A glycine just past the end of a helix, with no side chain to cover its backbone, marks this site on an acyl-CoA thioesterase from Bacillaceae. Around it lie helical surfaces and a strand near the N-terminus.

Target sequence: MGKSSIRGNEYQTKVNFGDCDPAGIVFYPNFYRWMDQSTHHYFTALGHPTSHLVMKEKIGMPIVEAKCQFHSPLLFDDIVTIHSTIIEMKNKVFTINHDFYKDGKKVAGGYEVRVWCDMSSENMKAVTIPNDIRNAINHTESLV

Starting minibinder, 77 residues: GEEETVVNKAFLYDDDVDSAIAKFRKYAGELPPKAKLEARKAAPDEIKVRVSYTSDSEYEAEEAIAAVYRKLFKLVN

Computed backbone of the complex, before any changes:
């Protein structure tokens, strides 16, 4: 039997000057920006880019909760690797976890709770996550 | 200016990893110049993949990268 290895999606970015406060430490809202970008990359790697979902299928994934805990600072020019995994998938809602690494050490961790929403009308309505999306996620995450 | 968009992924694959990587690399040779695909064995049951696309349109890059990943899923299933 093969052993499980790290699963999910890996998003890598470099800390730019504009990401930092005057002390050269990453300004904390950027962790939330990076979680959002990592979620986009996750869905692109599923073959279902969020831009396509919004523009062609009228599907949004609004955030209803997000949290990030910061353990160590990130500095200008640091390379940040974000490991993103879907850790819970309900009928209309999913939770995606994001762990931030610098040089193999976890420096932050967070999550986003998102709702699968039909945006075809004036008011967003939560709808069931389609089976093709569930199947794609299950192939990536081995959630069962 | 044009920018490179990169999307990485790890594939769980409990079958012939070396054969799957060979298929991915053959497909990589068929990609247009703006697209790049690299695949490596990360563990006995894991393939790590890097897909990139160079464009001044993030939408174009996301669509192109998603199409690559859809093909990779077909090659292993």
């Amino acid at each position: 039997m093969g052993k499980s290895s790290i699963r999910g999606n890996e998003y890598q970015t470099k800390v730019n000057f504009g990401d930092c406060d005057p002390a050269g430490i990453v300004f904390y809202p950027n962790f939330y920006r990076w979680m959002d970008q990592s979620t986009h990359h996750y869905f692109t790697a599923l073959g279902h880019p969020t831009s396509h979902l919004v523009m062609k299928e009228k599907i949004g994934m609004p955030i209803v909760e997000a949290k990030c805990q910061f353990h160590s600072p990130l500095l200008f020019d640091d390379i940040v690797t974000i490991h993103s995994t879907i850790i819970e998938m309900k009928n209309k809602v999913f939770t995606i976890n994001h762990d931030f690494y610098k040089d193999g050490k976890k420096v932050a961790g967070g999550y986003e709770v998102r709702v699968w929403c039909d945006m075809s009308s004036e008011n967003m309505k939560a709808v069931t996550i389609p089976n093709d999306i569930r199947n794609a996620i299950n192939h990536t995450e081995s959630l069962v | 200016g044009e920018e490179e968009t990169v999307v990485n992924k790890a594939f769980l694959y409990d079958d012939d990893v070396d054969s799957a990587i060979a298929k991915f690399r053959k497909y990589a040779g068929e990609l247009p110049p703006k697209a790049k695909l690299e695949a490596r064995k990360a563990a006995p049951d894991e393939i790590k993949v890097r897909v990139s696309y160079t464009s001044d349109s993030e939408y174009e890059a996301e669509e192109a990268i998603a199409a690559v990943y859809r093909k990779l899923f077909k090659l292993v299933n």

All structures and outcomes here come from computation, and none has been measured. The starting design meets the target with its first strand and second helix, and serves as the current lead until a candidate outranks it. Edits always refer to the binder.

Candidate 1 is Y59F/E62K/F73R, all in the second helix. Binder Tyr59 rests against target Ser51 and Met55, Glu62 hydrogen-bonds to target Ser51, and Phe73 touches target Leu46. It ranks far lower than the current lead. The model cannot place it reliably, so there are no contacts to show which edit is responsible.

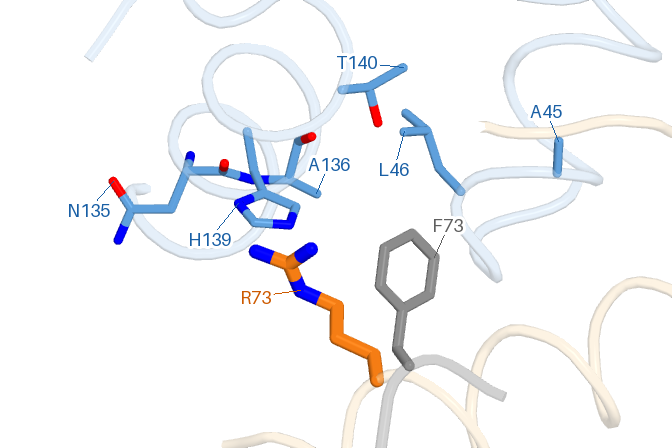
F73R near target Ala45, Leu46 and Thr140, with the old side chain in gray, the new one in orange and target residues in blue. Here and below, any dashes link polar atoms that lie close in one sampled model; the description keeps to bonds found in a majority of the models.

Candidate 2 makes the single edit K9F in the first strand, where the lysine lies against target Ala45 and hydrogen-bonds to target Thr140. By the model, it is much less likely to bind. No dependable pose emerges. Phenylalanine cannot make the lysine's hydrogen bond, which may matter in this version of the interface.

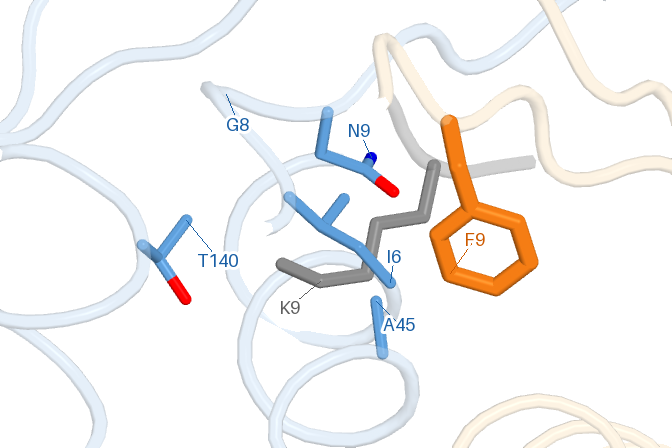
K9F beside target Ile6, Asn9, Ala45 and Thr140.

Candidate 3 is Y13P/Y69F. Binder Tyr13 sits in a loop with no lasting target contact, while Tyr69, in the second helix, covers target Ala45. The pair is far inferior by the score, and its placement is uncertain. Proline could distort the loop, but its effect cannot be separated from losing the hydroxyl at position 69.

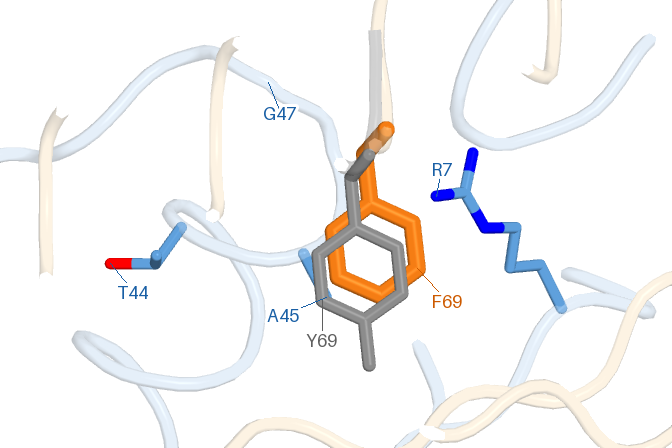
Y69F with target Thr44, Ala45 and Gly47.

Candidate 4 carries R70K. This second-helix arginine lies over target Gly47 and hydrogen-bonds to its backbone. The edit is expected to reduce affinity, and leaves no well-defined complex. Since lysine keeps the positive charge, the likely loss is arginine's reach and its flat guanidinium group, which suits an exposed stretch of backbone.

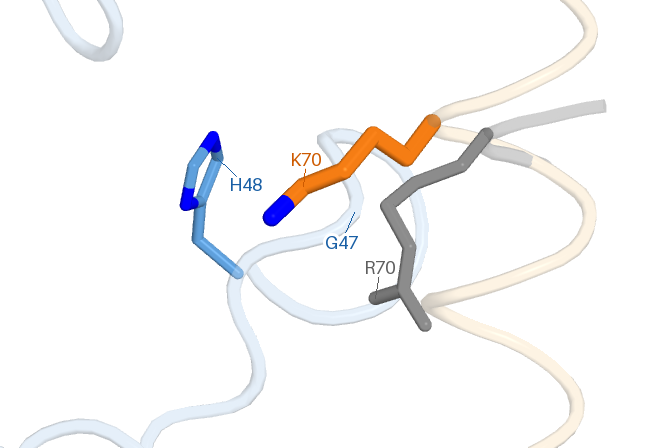
R70K next to target Gly47 and His48.

Candidate 5 combines E46D/Y69F/F73R. Binder Glu46, in the third strand, only grazes target Arg7, while Tyr69 and Phe73 contact target Ala45 and Leu46 respectively. The modelled interaction gets much weaker. With no trustworthy pose to inspect, the shorter acid and the two helix edits all remain possible causes.

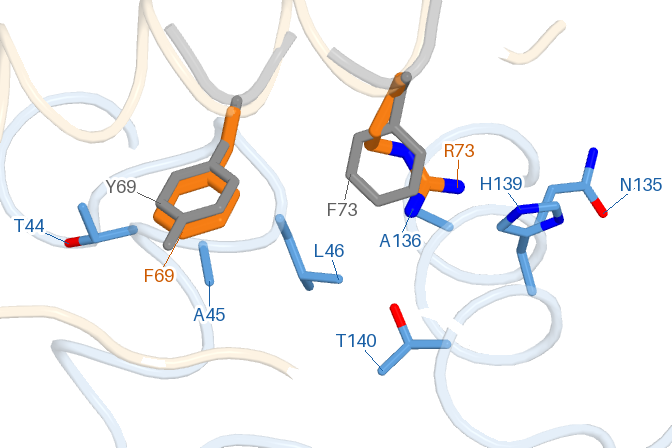
F73R and Y69F around target Thr44, Ala45, Leu46 and Thr140.

Candidate 6, E62F/Y69R, replaces the glutamate bonded to target Ser51 and the tyrosine on target Ala45. It ranks far lower, and the model settles on no clear arrangement. Plausibly both swaps are mismatched: one removes a hydrogen-bond acceptor facing a hydroxyl, and the other brings a charge toward a methyl group.

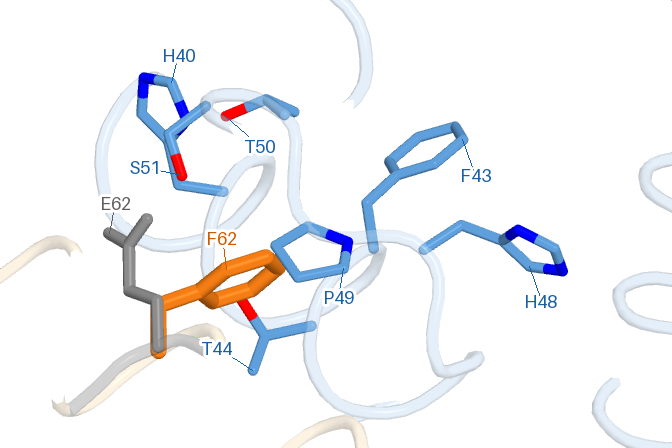
E62F, laid onto the earlier design's pose, near target His40, Pro49 and Ser51.

Candidate 7 is K9L/E62N/F73Y, altering the binder's contacts with target Ala45 and Thr140, with Ser51, and with Leu46, in that order. It is inferior by the score and cannot be positioned with confidence. Loss of the lysine's hydrogen bond may contribute, as in candidate 2, though no edit is isolated here.

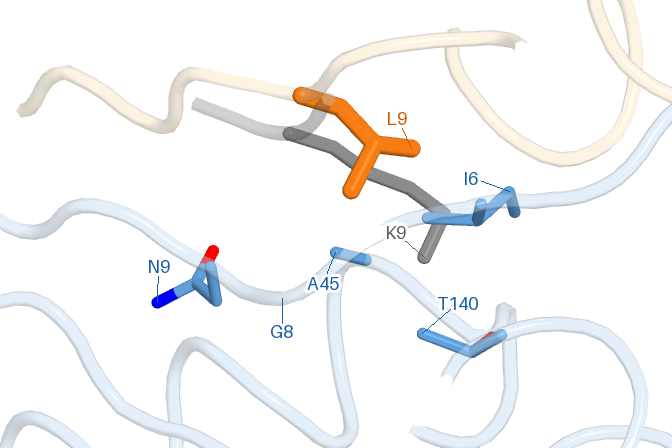
K9L among target Ile6, Asn9, Ala45 and Thr140.

Candidate 8 introduces F11Y at a first-strand position that has no consistent contact with the target. Its rank is essentially unchanged. The tyrosine touches target Ile6, and binder Asp14 gains a hydrogen bond to the backbone of target Lys3, but these additions apparently count for little. The starting design remains the current lead.

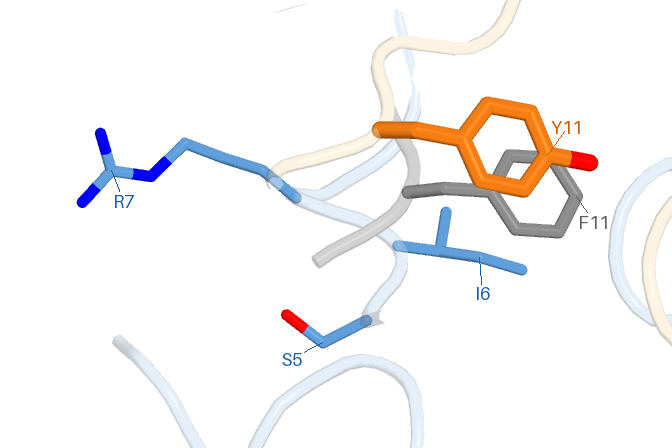
F11Y alongside target Ser5, Ile6 and Arg7.

Candidate 9 is E62D/Y69F/F73R, at the helix positions facing target Ser51, Ala45 and Leu46. It ranks higher and becomes the current lead, with all three edits carried forward. Binder Asp62 keeps the bond to target Ser51 and adds contact with Pro49 nearby. Binder Phe69 stays on target Ala45, and Arg73 hydrogen-bonds to the backbone of target Ala45 and Thr140. The first strand also gains contacts near the target's C-terminus.

Candidate 5 shares Y69F/F73R, so that pair does not guarantee a gain. The difference points to a benefit from the shorter acid at position 62, a cost from E46D, or both.

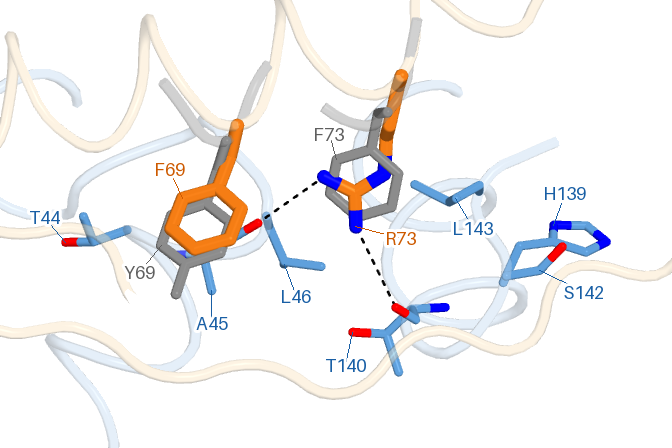
F73R and Y69F with target Ala45, Leu46, Thr140 and Leu143.

Candidate 10 applies V6T/V76F. In the current lead, binder Val6 brushes target His41 from the first strand, and Val76 meets target Leu143 from the second helix. The result is far inferior by the score. The pose shifts, Phe76 only skims target Ser4, and binder Lys9 loses its hydrogen bonds to target Asn9 and Thr140. As Thr6 keeps the valine's marginal contact, the bulky ring seems the likelier cause.

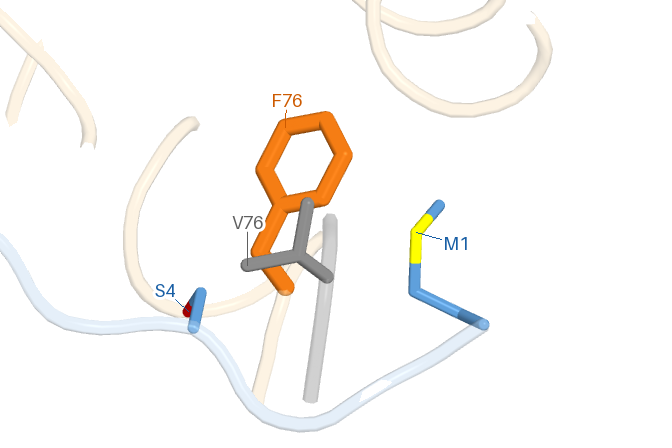
V76F near target Met1 and Ser4, with the old binder laid onto the new pose.

Candidate 11 returns to K9F. The lysine now hydrogen-bonds to target Asn9 and Thr140. The edit is expected to enhance affinity, and it joins the current lead. The phenylalanine settles among target Ile6, Gly8, Asn9, Tyr42 and Ala45, while binder Asn8 and Ala10 gain backbone bonds to target Glu10 and Gly8, as strands do in a sheet.

This same edit ranks far lower in the starting design. One reading is that binder Arg73 now holds target Thr140, freeing position 9 to trade a polar contact for hydrophobic packing.

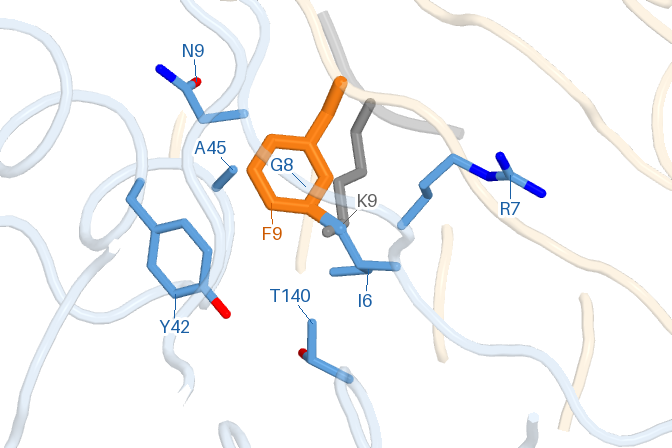
K9F amid target Ile6, Gly8, Asn9, Tyr42 and Ala45.

Candidate 12 is N8G/D16E/V68I. Binder Asn8 lies against target Glu10 and pairs with its backbone; binder Asp16, in a loop, and Val68, in the second helix, make no regular target contact. The modelled interaction becomes much weaker. Binder Gly8 keeps the backbone bond but loses the packing, and the other two positions stay out of the interface. So small a change in contacts does not explain the drop.

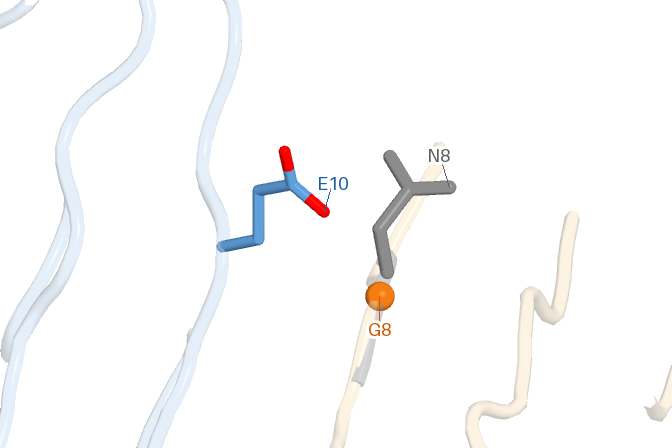
N8G opposite target Glu10.

Candidate 13 is N8G/A10L, changing the asparagine paired with target Glu10 and the alanine whose backbone pairs with target Arg7 and Gly8. It ranks far higher, and both edits pass into the current lead. The binder shifts, with Leu10 against target Ser4 and Ile6, and Val6 against target His41, Thr44 and Ala45. Binder Gly8 makes only light contact, and Phe9 leaves target Tyr42 and Ala45 to lie along the target strand.

Leucine offers more hydrophobic surface, and glycine may let the strand adopt its new alignment. N8G also appears in candidate 12, which suggests that leucine or the combination matters, but neither edit is tested alone.

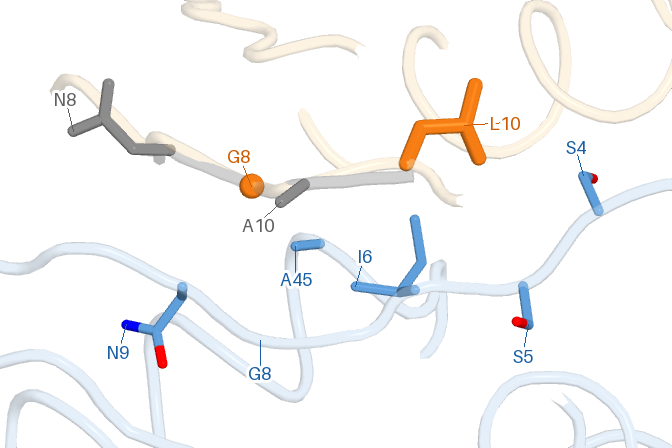
A10L and N8G by target Ser4, Ile6, Gly8 and Asn9, with the old binder laid onto the new pose.

Candidate 14 is F9H/K48F/Y59R. Binder Phe9 pairs with the backbone of target Arg7 and Gly8 and lies along target Gly8 to Glu10. Binder Lys48, in the third strand, forms a salt bridge with target Glu10, and Tyr59 touches target Ser51, Met55 and Lys56. The model finds it much less likely to bind and gives no reliable pose. Likely costs include the removed salt bridge, a more polar ring at position 9 and a positive charge near target Lys56.

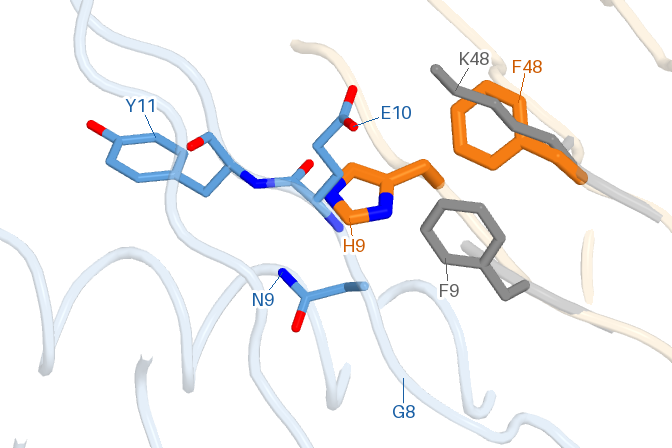
F9H and K48F, laid onto the earlier design's pose, beside target Gly8, Asn9, Glu10 and Tyr11.

Candidate 15 is Y13F/R73Y/V76T. Binder Tyr13 now runs along target Lys3 to Ser5, pairing with the former's backbone and hydrogen-bonding to the latter. Binder Arg73 bonds to target Ser4 and touches target Ala136, while Val76 grazes target Lys3 and Ser4. This candidate is far inferior by the score. The pose moves: Phe13 retains only target Ser4, Tyr73 turns to target Ile6, Ala45 and Leu46, and binder Val6 loses its packing. The missing hydrogen bonds to the target's N-terminal segment probably help hold the strand in place.

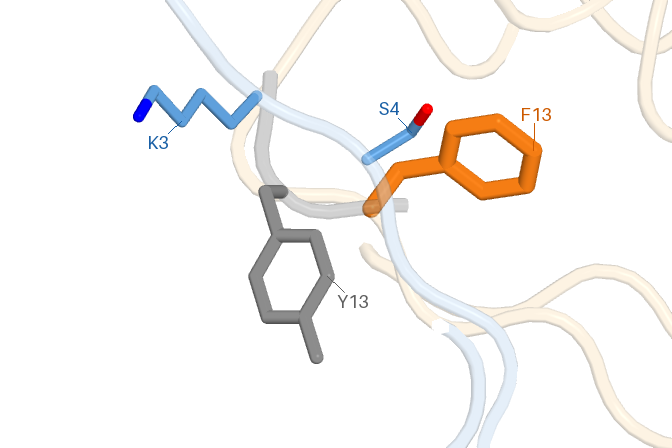
Y13F near target Lys3 and Ser4, with the old binder laid onto the new pose.

Candidate 16 is V6A/Y59F/D62E. Binder Val6 contacts target His41, Thr44 and Ala45; Tyr59 contacts target Ser51, Met55 and Lys56; and Asp62 bonds to target His40 and Ser51 beside Pro49. It ranks lower. Of those target partners, Ala6 keeps only Thr44, Phe59 loses Lys56, and Glu62 loses His40. Each loss could contribute, and the last is consistent with aspartate's length suiting this spot.

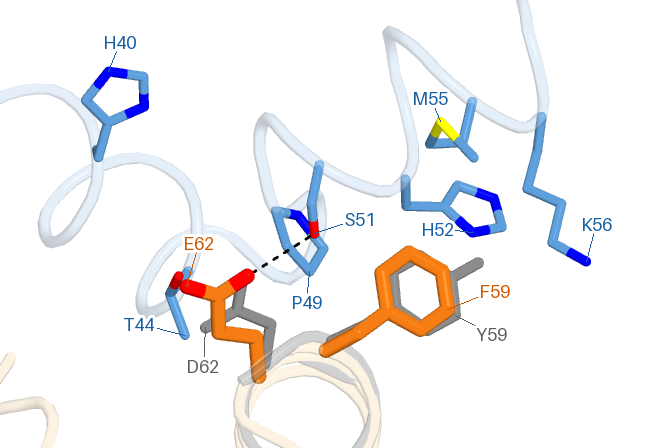
Y59F and D62E facing target His40, Pro49, Ser51, Met55 and Lys56.

The best design overall is candidate 13, which carries N8G/K9F/A10L/E62D/Y69F/F73R. It ranks far higher than the start, and its interface is predicted with confidence.

Final sequence: GEEETVVGFLFLYDDDVDSAIAKFRKYAGELPPKAKLEARKAAPDEIKVRVSYTSDSEYEADEAIAAVFRKLRKLVN

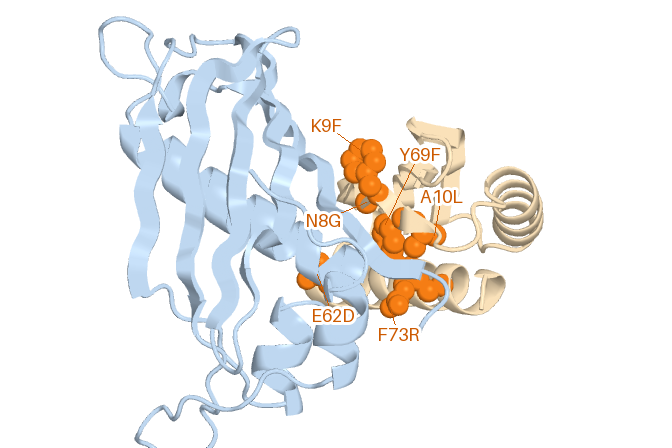
The whole final complex, with the target in pale blue, the binder in pale orange and side chains that differ from the start as orange spheres.

The predictions favor a binder that pairs a strand with the target's N-terminal segment, through the backbones of binder Val7, Phe9, Phe11 and Tyr13. Hydrophobic side chains suit positions 6, 9 and 10, with glycine at 8 alongside Leu10, and tyrosine at 13 to hydrogen-bond with target Ser5. Binder Glu46 and Lys48 supply opposite charges to target Arg7 and Glu10.

On the second helix, the favored design has aromatic rings at 59 and 69, a short acid at 62 for target His40 and Ser51, and glutamate at 63 for target His52. Binder Ile65 and Ala66 provide nonpolar contact, while arginines at 70 and 73 reach the backbone of target Gly47 and Ser4. The predictions argue against lysine at 70 and, less certainly because the edits come in groups, against a bulky ring at 76, losing the acid at 62 or removing the salt bridge at 48. These preferences depend on context: phenylalanine at 9 is favored only once the helix edits are in place.